A nanobody against a Pantoea Tai4 immunity protein

A valine, surrounded in the starting model by the binder's aromatic side chains, distinguished this largely helical site. The target was a T6SS amidase immunity protein of the Tai4 family from an unclassified Pantoea, and the binder was a 114-residue nanobody. Every structure and every effect on binding described here came from computation rather than experiment.

Target sequence: MFSNWLLNRCAGKVSSDKAFTDDAFKSASVWLEASHLPVDAFSEGDRLIDDYLKMDLTGSIAGNFGMLKCTLLSQCQDAETVYRKYSASHEPD

Starting nanobody: DVQLQESGGGLVQAGGSLRLSCAASGSISSLYIIGWWRQAPGKEREFVARIFLVGDTKLADSVKGRFTISIDSAENTLALQMNRLKPEDTAVYYCFADSRRFYWGQGTQVTVSS

The predicted pose of the binder on its target:
Amino acid sequence: MFSNWLLNRCAGKVSSDKAFTDDAFKSASVWLEASHLPVDAFSEGDRLIDDYLKMDLTGSIAGNFGMLKCTLLSQCQDAETVYRKYSASHEPD
Amino acid sequence: DVQLQESGGGLVQAGGSLRLSCAASGSISSLYIIGWWRQAPGKEREFVARIFLVGDTKLADSVKGRFTISIDSAENTLALQMNRLKPEDTAVYYCFADSRRFYWGQGTQVTVSS
């Protein structure tokens, strides 16, 4: 659930299309509600998203790669670390 | 950006009532989550009540049956009606909103005396 929130929240931040961003942020809030994590976990998640979106992914294919950053983030060890930090000790918000 | 301003805190005797309000700078009905968290001295901030998306409501077990959360769309405010207050309800109460970012108010003090 936390990785799904990261993905949807991040996707909303990388798009300029209003209909998509609205859907992405609404979808993220559904994953937040379904989770058993405190709001502080998602605050750390937002910081992690901002860090990943600052990366410069330069390679042989030109592009912004915002969605690649979001998918890398949603499955990274840093995301798992945040999840484990909060999942063992808190009641859901 | 959303700005949140709490009001309605104060000193009340145990068994009494208070009504907190949170004014928002943007339309409250467009937020994904809006609610109340509280923090007592020396304790972590804890969940009190929130409204999710289309008016689905959740309250903390410690306040169920005593507190009611509501939105006044005409005044663009979130309210927390607190009844049968106990000394353990003493805390700073924060308004919280989720939109594209998380937003917190500055808090309003509630003190419940025995």
């Amino acid at each position: 659930m936390f990785s799904n929130w990261l993905l949807n929240r991040c996707a909303g931040k990388v798009s300029s299309d209003k209909a998509f961003t609205d859907d992405a942020f609404k979808s993220a809030s559904v994953w937040l509600e379904a989770s058993h994590l405190p709001v502080d976990a998602f605050s750390e998640g937002d910081r992690l998203i901002d860090d990943y979106l600052k990366m410069d992914l330069t390679g042989s294919i030109a592009g912004n790669f915002g969605m690649l950053k979001c998918t890398l983030l949603s499955q990274c060890q840093d995301a798992e670390t945040v999840y484990r930090k909060y999942s063992a000790s808190h009641e859901p918000d | 950006d959303v700005q949140l301003q709490e009001s309605g805190g104060g000193l009340v005797q145990a068994g009494g009532s208070l009504r907190l309000s949170c004014a928002a700078s943007g339309s409250i009905s467009s937020l994904y989550i809006i609610g109340w968290w509280r923090q007592a001295p020396g304790k972590e901030r804890e969940f009190v009540a929130r409204i999710f998306l289309v008016g689905d409501t959740k309250l903390a077990d410690s306040v169920k049956g005593r507190f009611t959360i509501s939105i006044d769309s005409a005044e663009n405010t979130l309210a927390l009606q607190m009844n049968r207050l106990k000394p353990e309800d003493t805390a700073v109460y924060y308004c919280f909103a989720d939109s594209r970012r998380f937003y917190w108010g500055q808090g309003t003090q509630v003190t419940v005396s025995s």

Numbering runs sequentially along each chain, not by an antibody convention. The valine was target V39, contacted by binder W37, F96, F102 and W104. All mutations were in the binder, and each step was compared with the current lead, initially the starting design.

1. Y32Q + F52Y changed two aromatics. In CDR1, Y32 lay against target F25, K26 and S29, while F52 in CDR2 covered target S29, V30 and E33. The predicted effect was strongly negative, and the variant could not be placed reliably. Losing one ring or adding a hydroxyl to the other may have spoiled the fit along this helix.

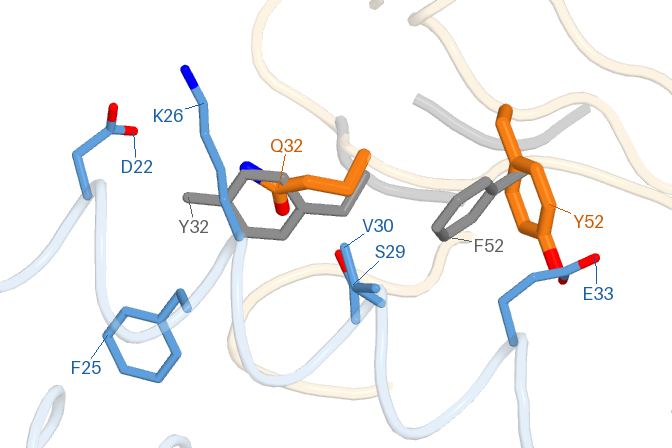
F52Y and Y32Q laid onto the earlier pose near target F25, K26, S29, V30 and E33, with old side chains gray, new ones orange and target residues blue. Dashes in these pictures mark polar contacts in a single prediction; the discussion ignores those that don't recur across predictions.

2. L53Y + F102E altered CDR2's L53, which grazed target S29, and CDR3's F102, which packed against target R9, L32, V39, F42 and S43. A large negative effect was predicted, with no dependable pose. Putting a carboxylate among those hydrophobic residues was probably costly, though the bulkier tyrosine could have contributed.

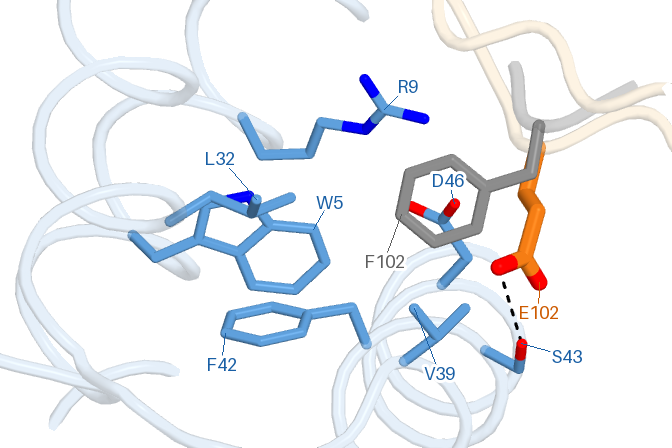
F102E with target R9, L32, V39, F42 and S43.

3. R100V + F102L removed the CDR3 arginine resting on target F25 and the ring beside target L32, V39 and F42. The predicted effect was negative, and the binding geometry was uncertain. Leucine preserved hydrophobicity but may have filled the space less well than a flat ring; its share could not be separated from the valine's.

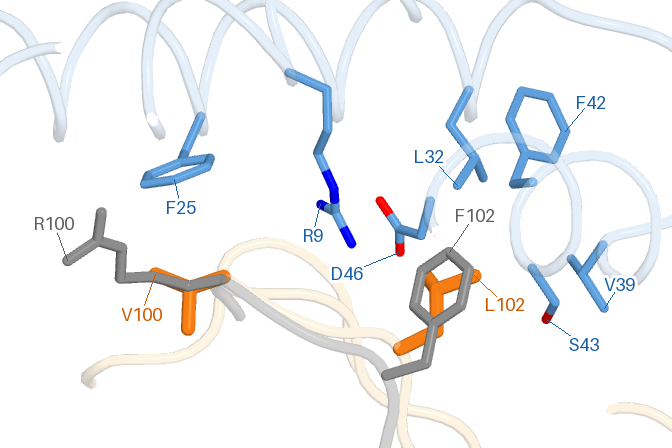
F102L and R100V near target F25, L32, V39 and F42.

4. Y32L + F52K replaced the rings lying along the target helix from F25 to E33. The prediction was sharply negative and offered no trustworthy pose. Although lysine could in principle pair with target E33, that possibility apparently did not compensate for giving up both aromatic surfaces.

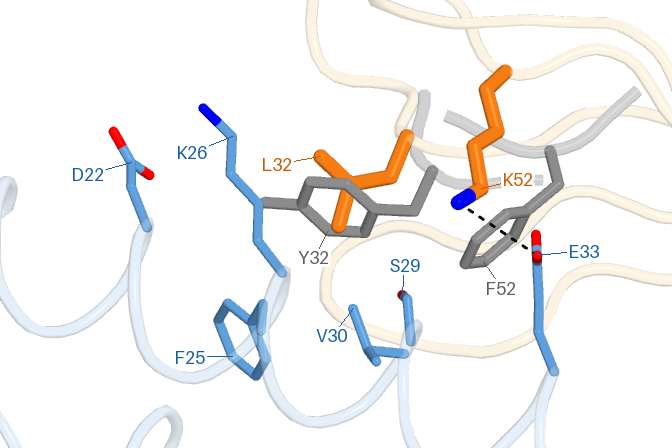
Y32L and F52K beside target F25, K26, S29, V30 and E33.

5. D98Q + R100L neutralized two CDR3 residues: D98, salt-bridged to target R9, and R100, which leaned on target F25. Here the predicted effect was heavily negative, and no clear binding mode emerged. Glutamine can hydrogen-bond to arginine but cannot balance its charge, making the missing ion pair a plausible cause.

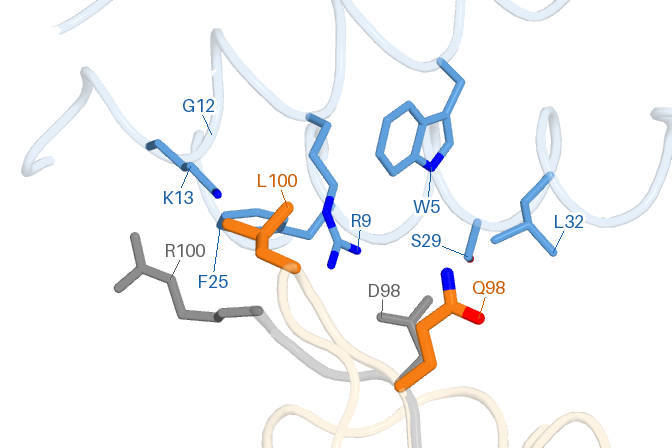
R100L and D98Q laid onto the earlier pose near target R9 and F25.

6. F52Y + S99M modified the ring over target S29, V30 and E33, along with a CDR3 serine that only brushed target R9 and F25. The predicted effect was large and negative, with the placement unresolved. F52Y was shared with step 1, suggesting little tolerance for the hydroxyl, although neither step tested it alone.

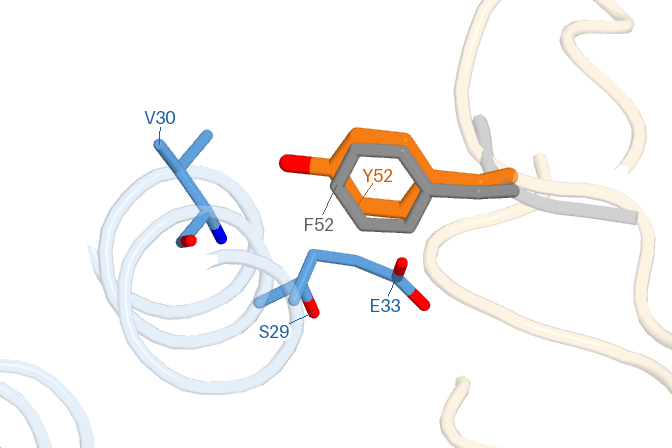
F52Y against target S29, V30 and E33.

7. R100K + F102G kept a positive charge at the position touching target F25 and deleted the side chain contacting target L32, V39 and F42. A strongly negative effect was predicted, without a credible pose. Glycine seemed the likelier culprit, since it would leave that hydrophobic patch uncovered and loosen the loop.

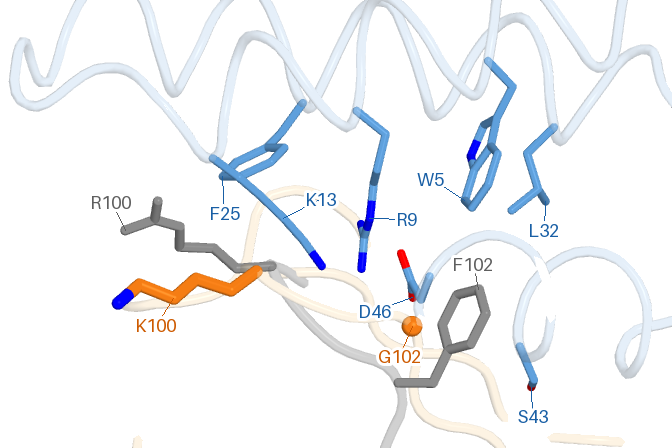
F102G and R100K near target R9, F25 and L32.

8. D98F + F102Q made the partner of target R9 aromatic and the ring against target L32, V39 and F42 polar. The predicted effect was severely negative, and the model did not settle on a pose. Each position probably now mismatched its surroundings, one lacking a countercharge and the other a hydrophobic face.

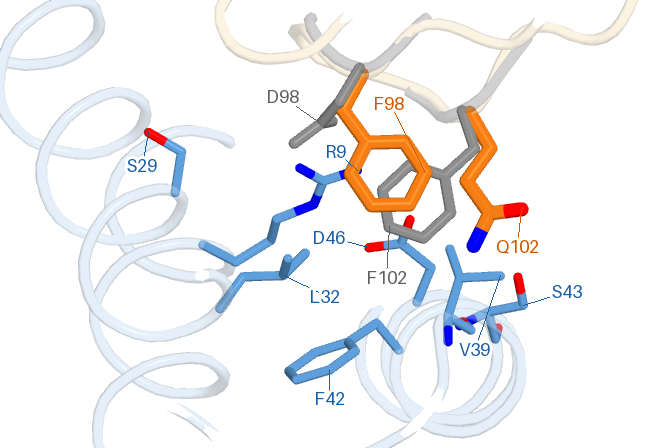
F102Q and D98F laid onto the earlier pose near target R9, L32, V39 and F42.

9. D98G + S99I changed the aspartate paired with target R9 and the serine lightly touching target R9 and F25. The prediction came out strongly negative, with no reliable complex. Loss of the salt bridge was again a candidate, though glycine next to a branched residue could also have reshaped CDR3.

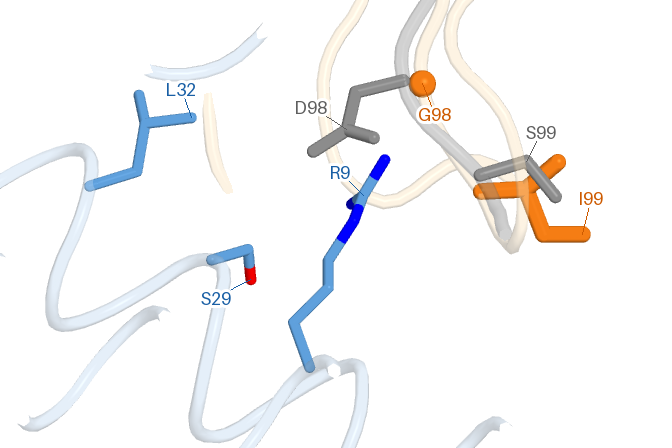
D98G and S99I laid onto the earlier pose near target R9, S29 and L32.

10. I33W + F102W enlarged CDR1's I33, in slight contact with target L32, and F102, which packed on that same leucine and its neighbors. The predicted effect was negative by a wide margin, and the orientation was undetermined. Two indoles may have crowded this region, so aromatic character alone did not appear sufficient.

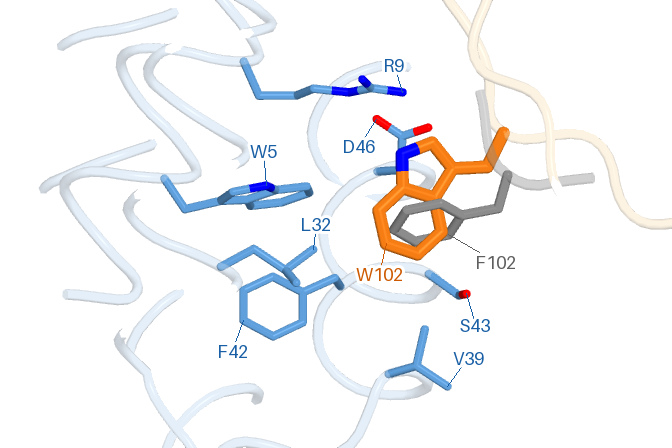
F102W among target R9, L32, V39, F42 and S43.

11. S99L + R100D replaced the serine skimming target R9 and F25 and reversed the charge of the residue resting on F25. The predicted effect was positive, and this variant became the current lead. L99 still made only glancing contact, and D100 still packed on F25. Elsewhere, framework R45 gained a salt bridge to target D40, while binder F102 lost its contact with R9. An acid may have suited the nearby target R9 and K13 better than arginine did, but D100 showed no salt bridge, and neither mutation could be credited alone.

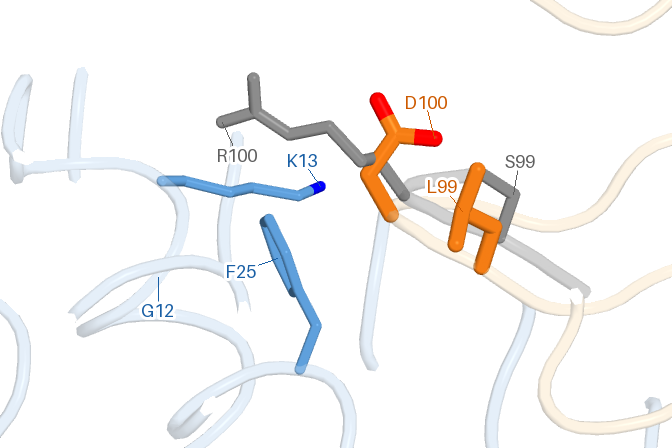
R100D and S99L near target G12, K13 and F25.

12. F52Q + D98Y, made on the lead carrying S99L + R100D, removed the ring over target S29, V30 and E33 and the acid paired with target R9. The predicted effect was strongly negative, leaving no convincing pose. The acid at position 100 apparently could not make up for these combined losses.

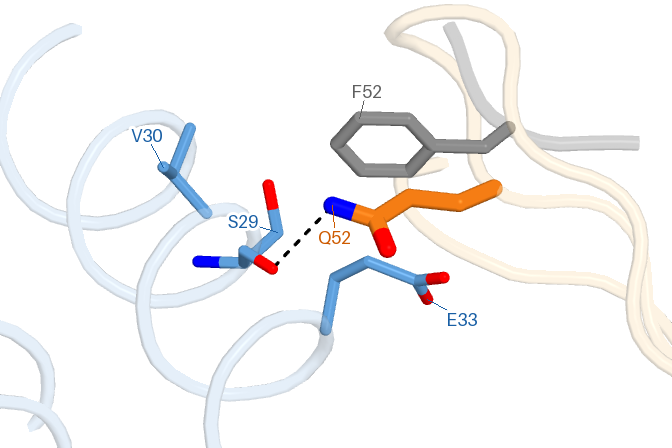
F52Q beside target S29, V30 and E33.

13. Y32M + F102Y altered Y32, which in the current lead hydrogen-bonded to the backbone of target D22 besides packing on F25, K26 and S29, and F102, set against target L32, V39, F42 and S43. The computed effect was large and negative, and the pose was uncertain. Methionine lacked tyrosine's ring and hydroxyl, while a hydroxyl at 102 may have fitted poorly among hydrophobic neighbors.

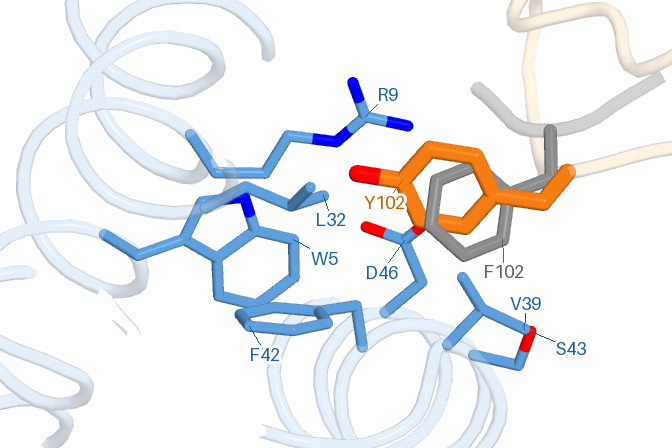
F102Y with target L32, V39, F42 and S43.

14. Y32I + D100W exchanged the tyrosine bonded to target D22 and the aspartate lying on target F25. A steeply negative effect was predicted, with no secure placement. Tryptophan might have stacked on F25, but any such benefit was presumably outweighed by its bulk or by losing the tyrosine or the acid.

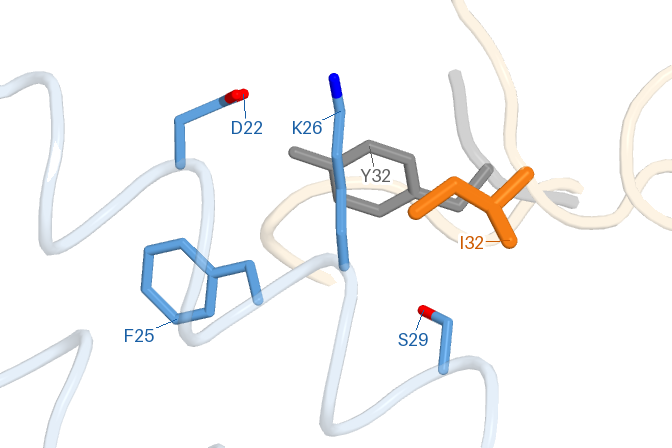
Y32I near target D22, F25, K26 and S29.

15. Y32I + I33L changed that same tyrosine and its neighbor, which grazed target S29, L32 and E33. The predicted effect was strongly negative, although a pose was retained. I32 still packed on K26 and S29 but no longer engaged F25 or D22, and L33 kept the same light contacts. Binder L99 gained a backbone hydrogen bond to target R9, while binder R45 lost its salt bridge to target D40. With so little change at 33, the tyrosine's missing reach was the likelier explanation.

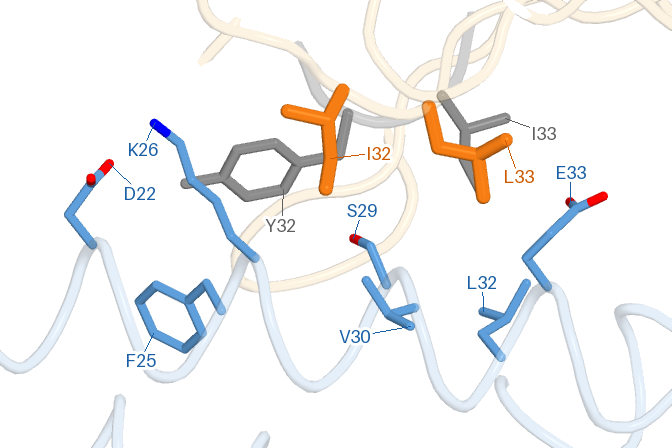
Y32I and I33L along target D22, F25, K26, S29, L32 and E33.

16. R50K + K58R swapped basic residues in CDR2, where R50 was salt-bridged to target E33 and K58 had no persistent target contact. The prediction showed a positive effect, and the pair was carried into the current lead. K50 kept the salt bridge and added a hydrogen bond to the backbone of target D93. R58 also paired with E33, and framework W37 gained packing against D93. The smaller lysine may have made room for arginine to reach the same glutamate, though the mutations were only tested together.

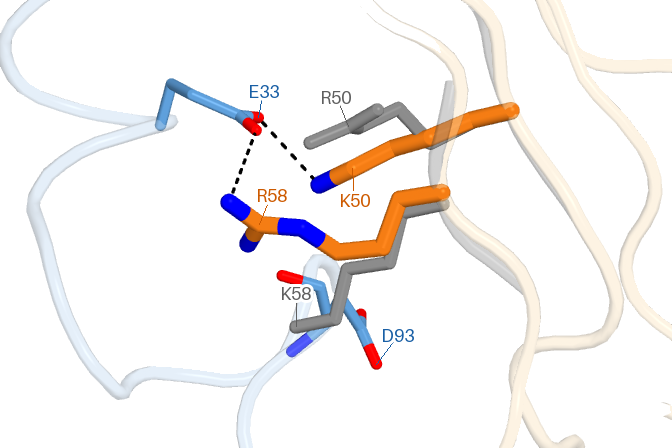
R50K and K58R with target E33 and D93.

17. D100Y + F102I replaced the acid on target F25 and the ring that now contacted target L32, V39 and F42. The predicted effect was deeply negative, and no firm pose was found. As with leucine in step 3, an aliphatic side chain may have matched this patch poorly, but losing D100 could also have mattered.

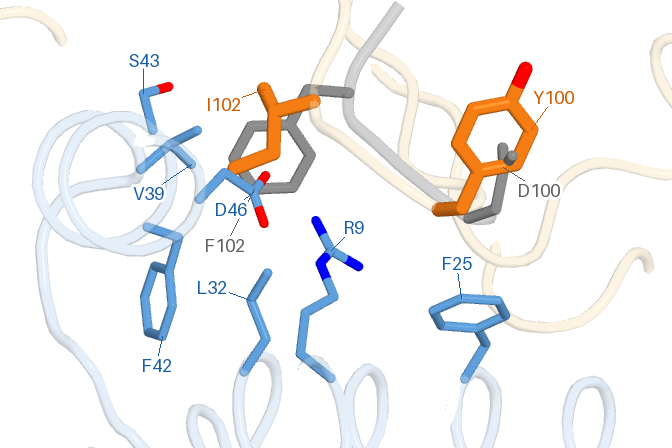
F102I and D100Y near target F25, L32, V39 and F42.

18. F52Q + F96Y changed the ring over target S29, V30 and E33 and a CDR3 phenylalanine by then only just touching target V39. A large negative effect was predicted, again without a reliable pose. Since step 12 also carried F52Q, reduced hydrophobic cover over V30 was a reasonable suspect.

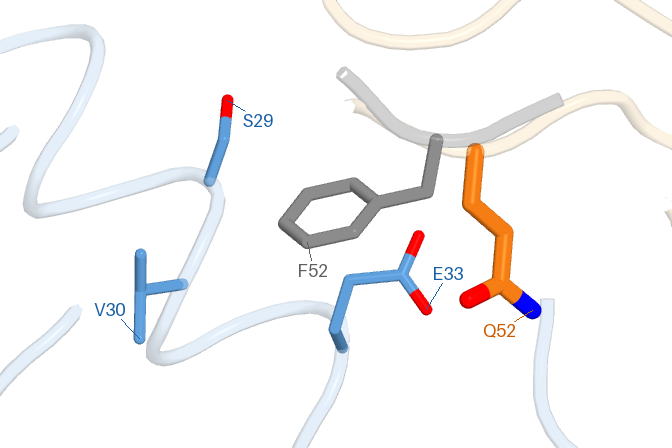
F52Q next to target S29, V30 and E33.

The best design overall came from step 16 and carried R50K + K58R + S99L + D100 in place of R100. Its predicted binding was far better than the starting design's, and its modelled interface was moderately confident.

Final nanobody: DVQLQESGGGLVQAGGSLRLSCAASGSISSLYIIGWWRQAPGKEREFVAKIFLVGDTRLADSVKGRFTISIDSAENTLALQMNRLKPEDTAVYYCFADLDRFYWGQGTQVTVSS

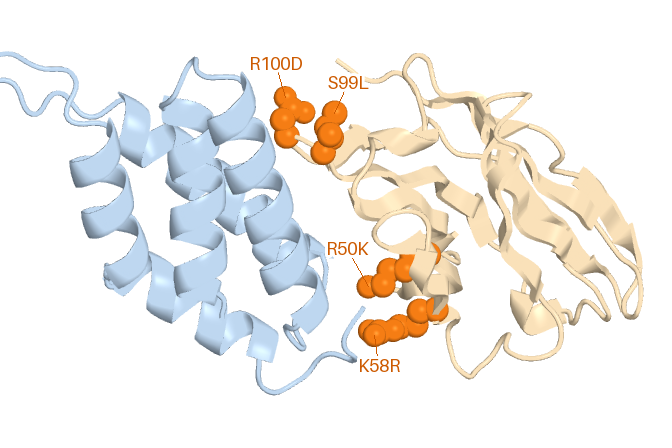
The whole final complex, with the target pale blue, the binder pale orange and side chains differing from the start as orange spheres.

The predictions favored a binder with well-fitted aromatics on the target's helices: Y32 against F25, K26 and S29 and bonded to D22's backbone, F52 over S29, V30 and E33, and F102 on L32, V39 and F42. Framework W37 and W104 completed the cover over V39. Around these, they favored complementary charge, with binder D98 facing target R9, K50 and R58 facing E33, and R45 facing D40. Leucine at 99 together with aspartate at 100 suited the region near target F25. Contacts from binder W37, F47 and K50 to target D93 deserved more caution, because that residue ended the modelled chain and could be mobile.

The changes to avoid were replacements of Y32, F52, D98 or F102, even conservative ones such as tyrosine for phenylalanine. Every variant altering one of these had a negative predicted effect, though always with a second mutation present. The predictions favored keeping those residues and adjusting the charged and lightly contacting positions around them.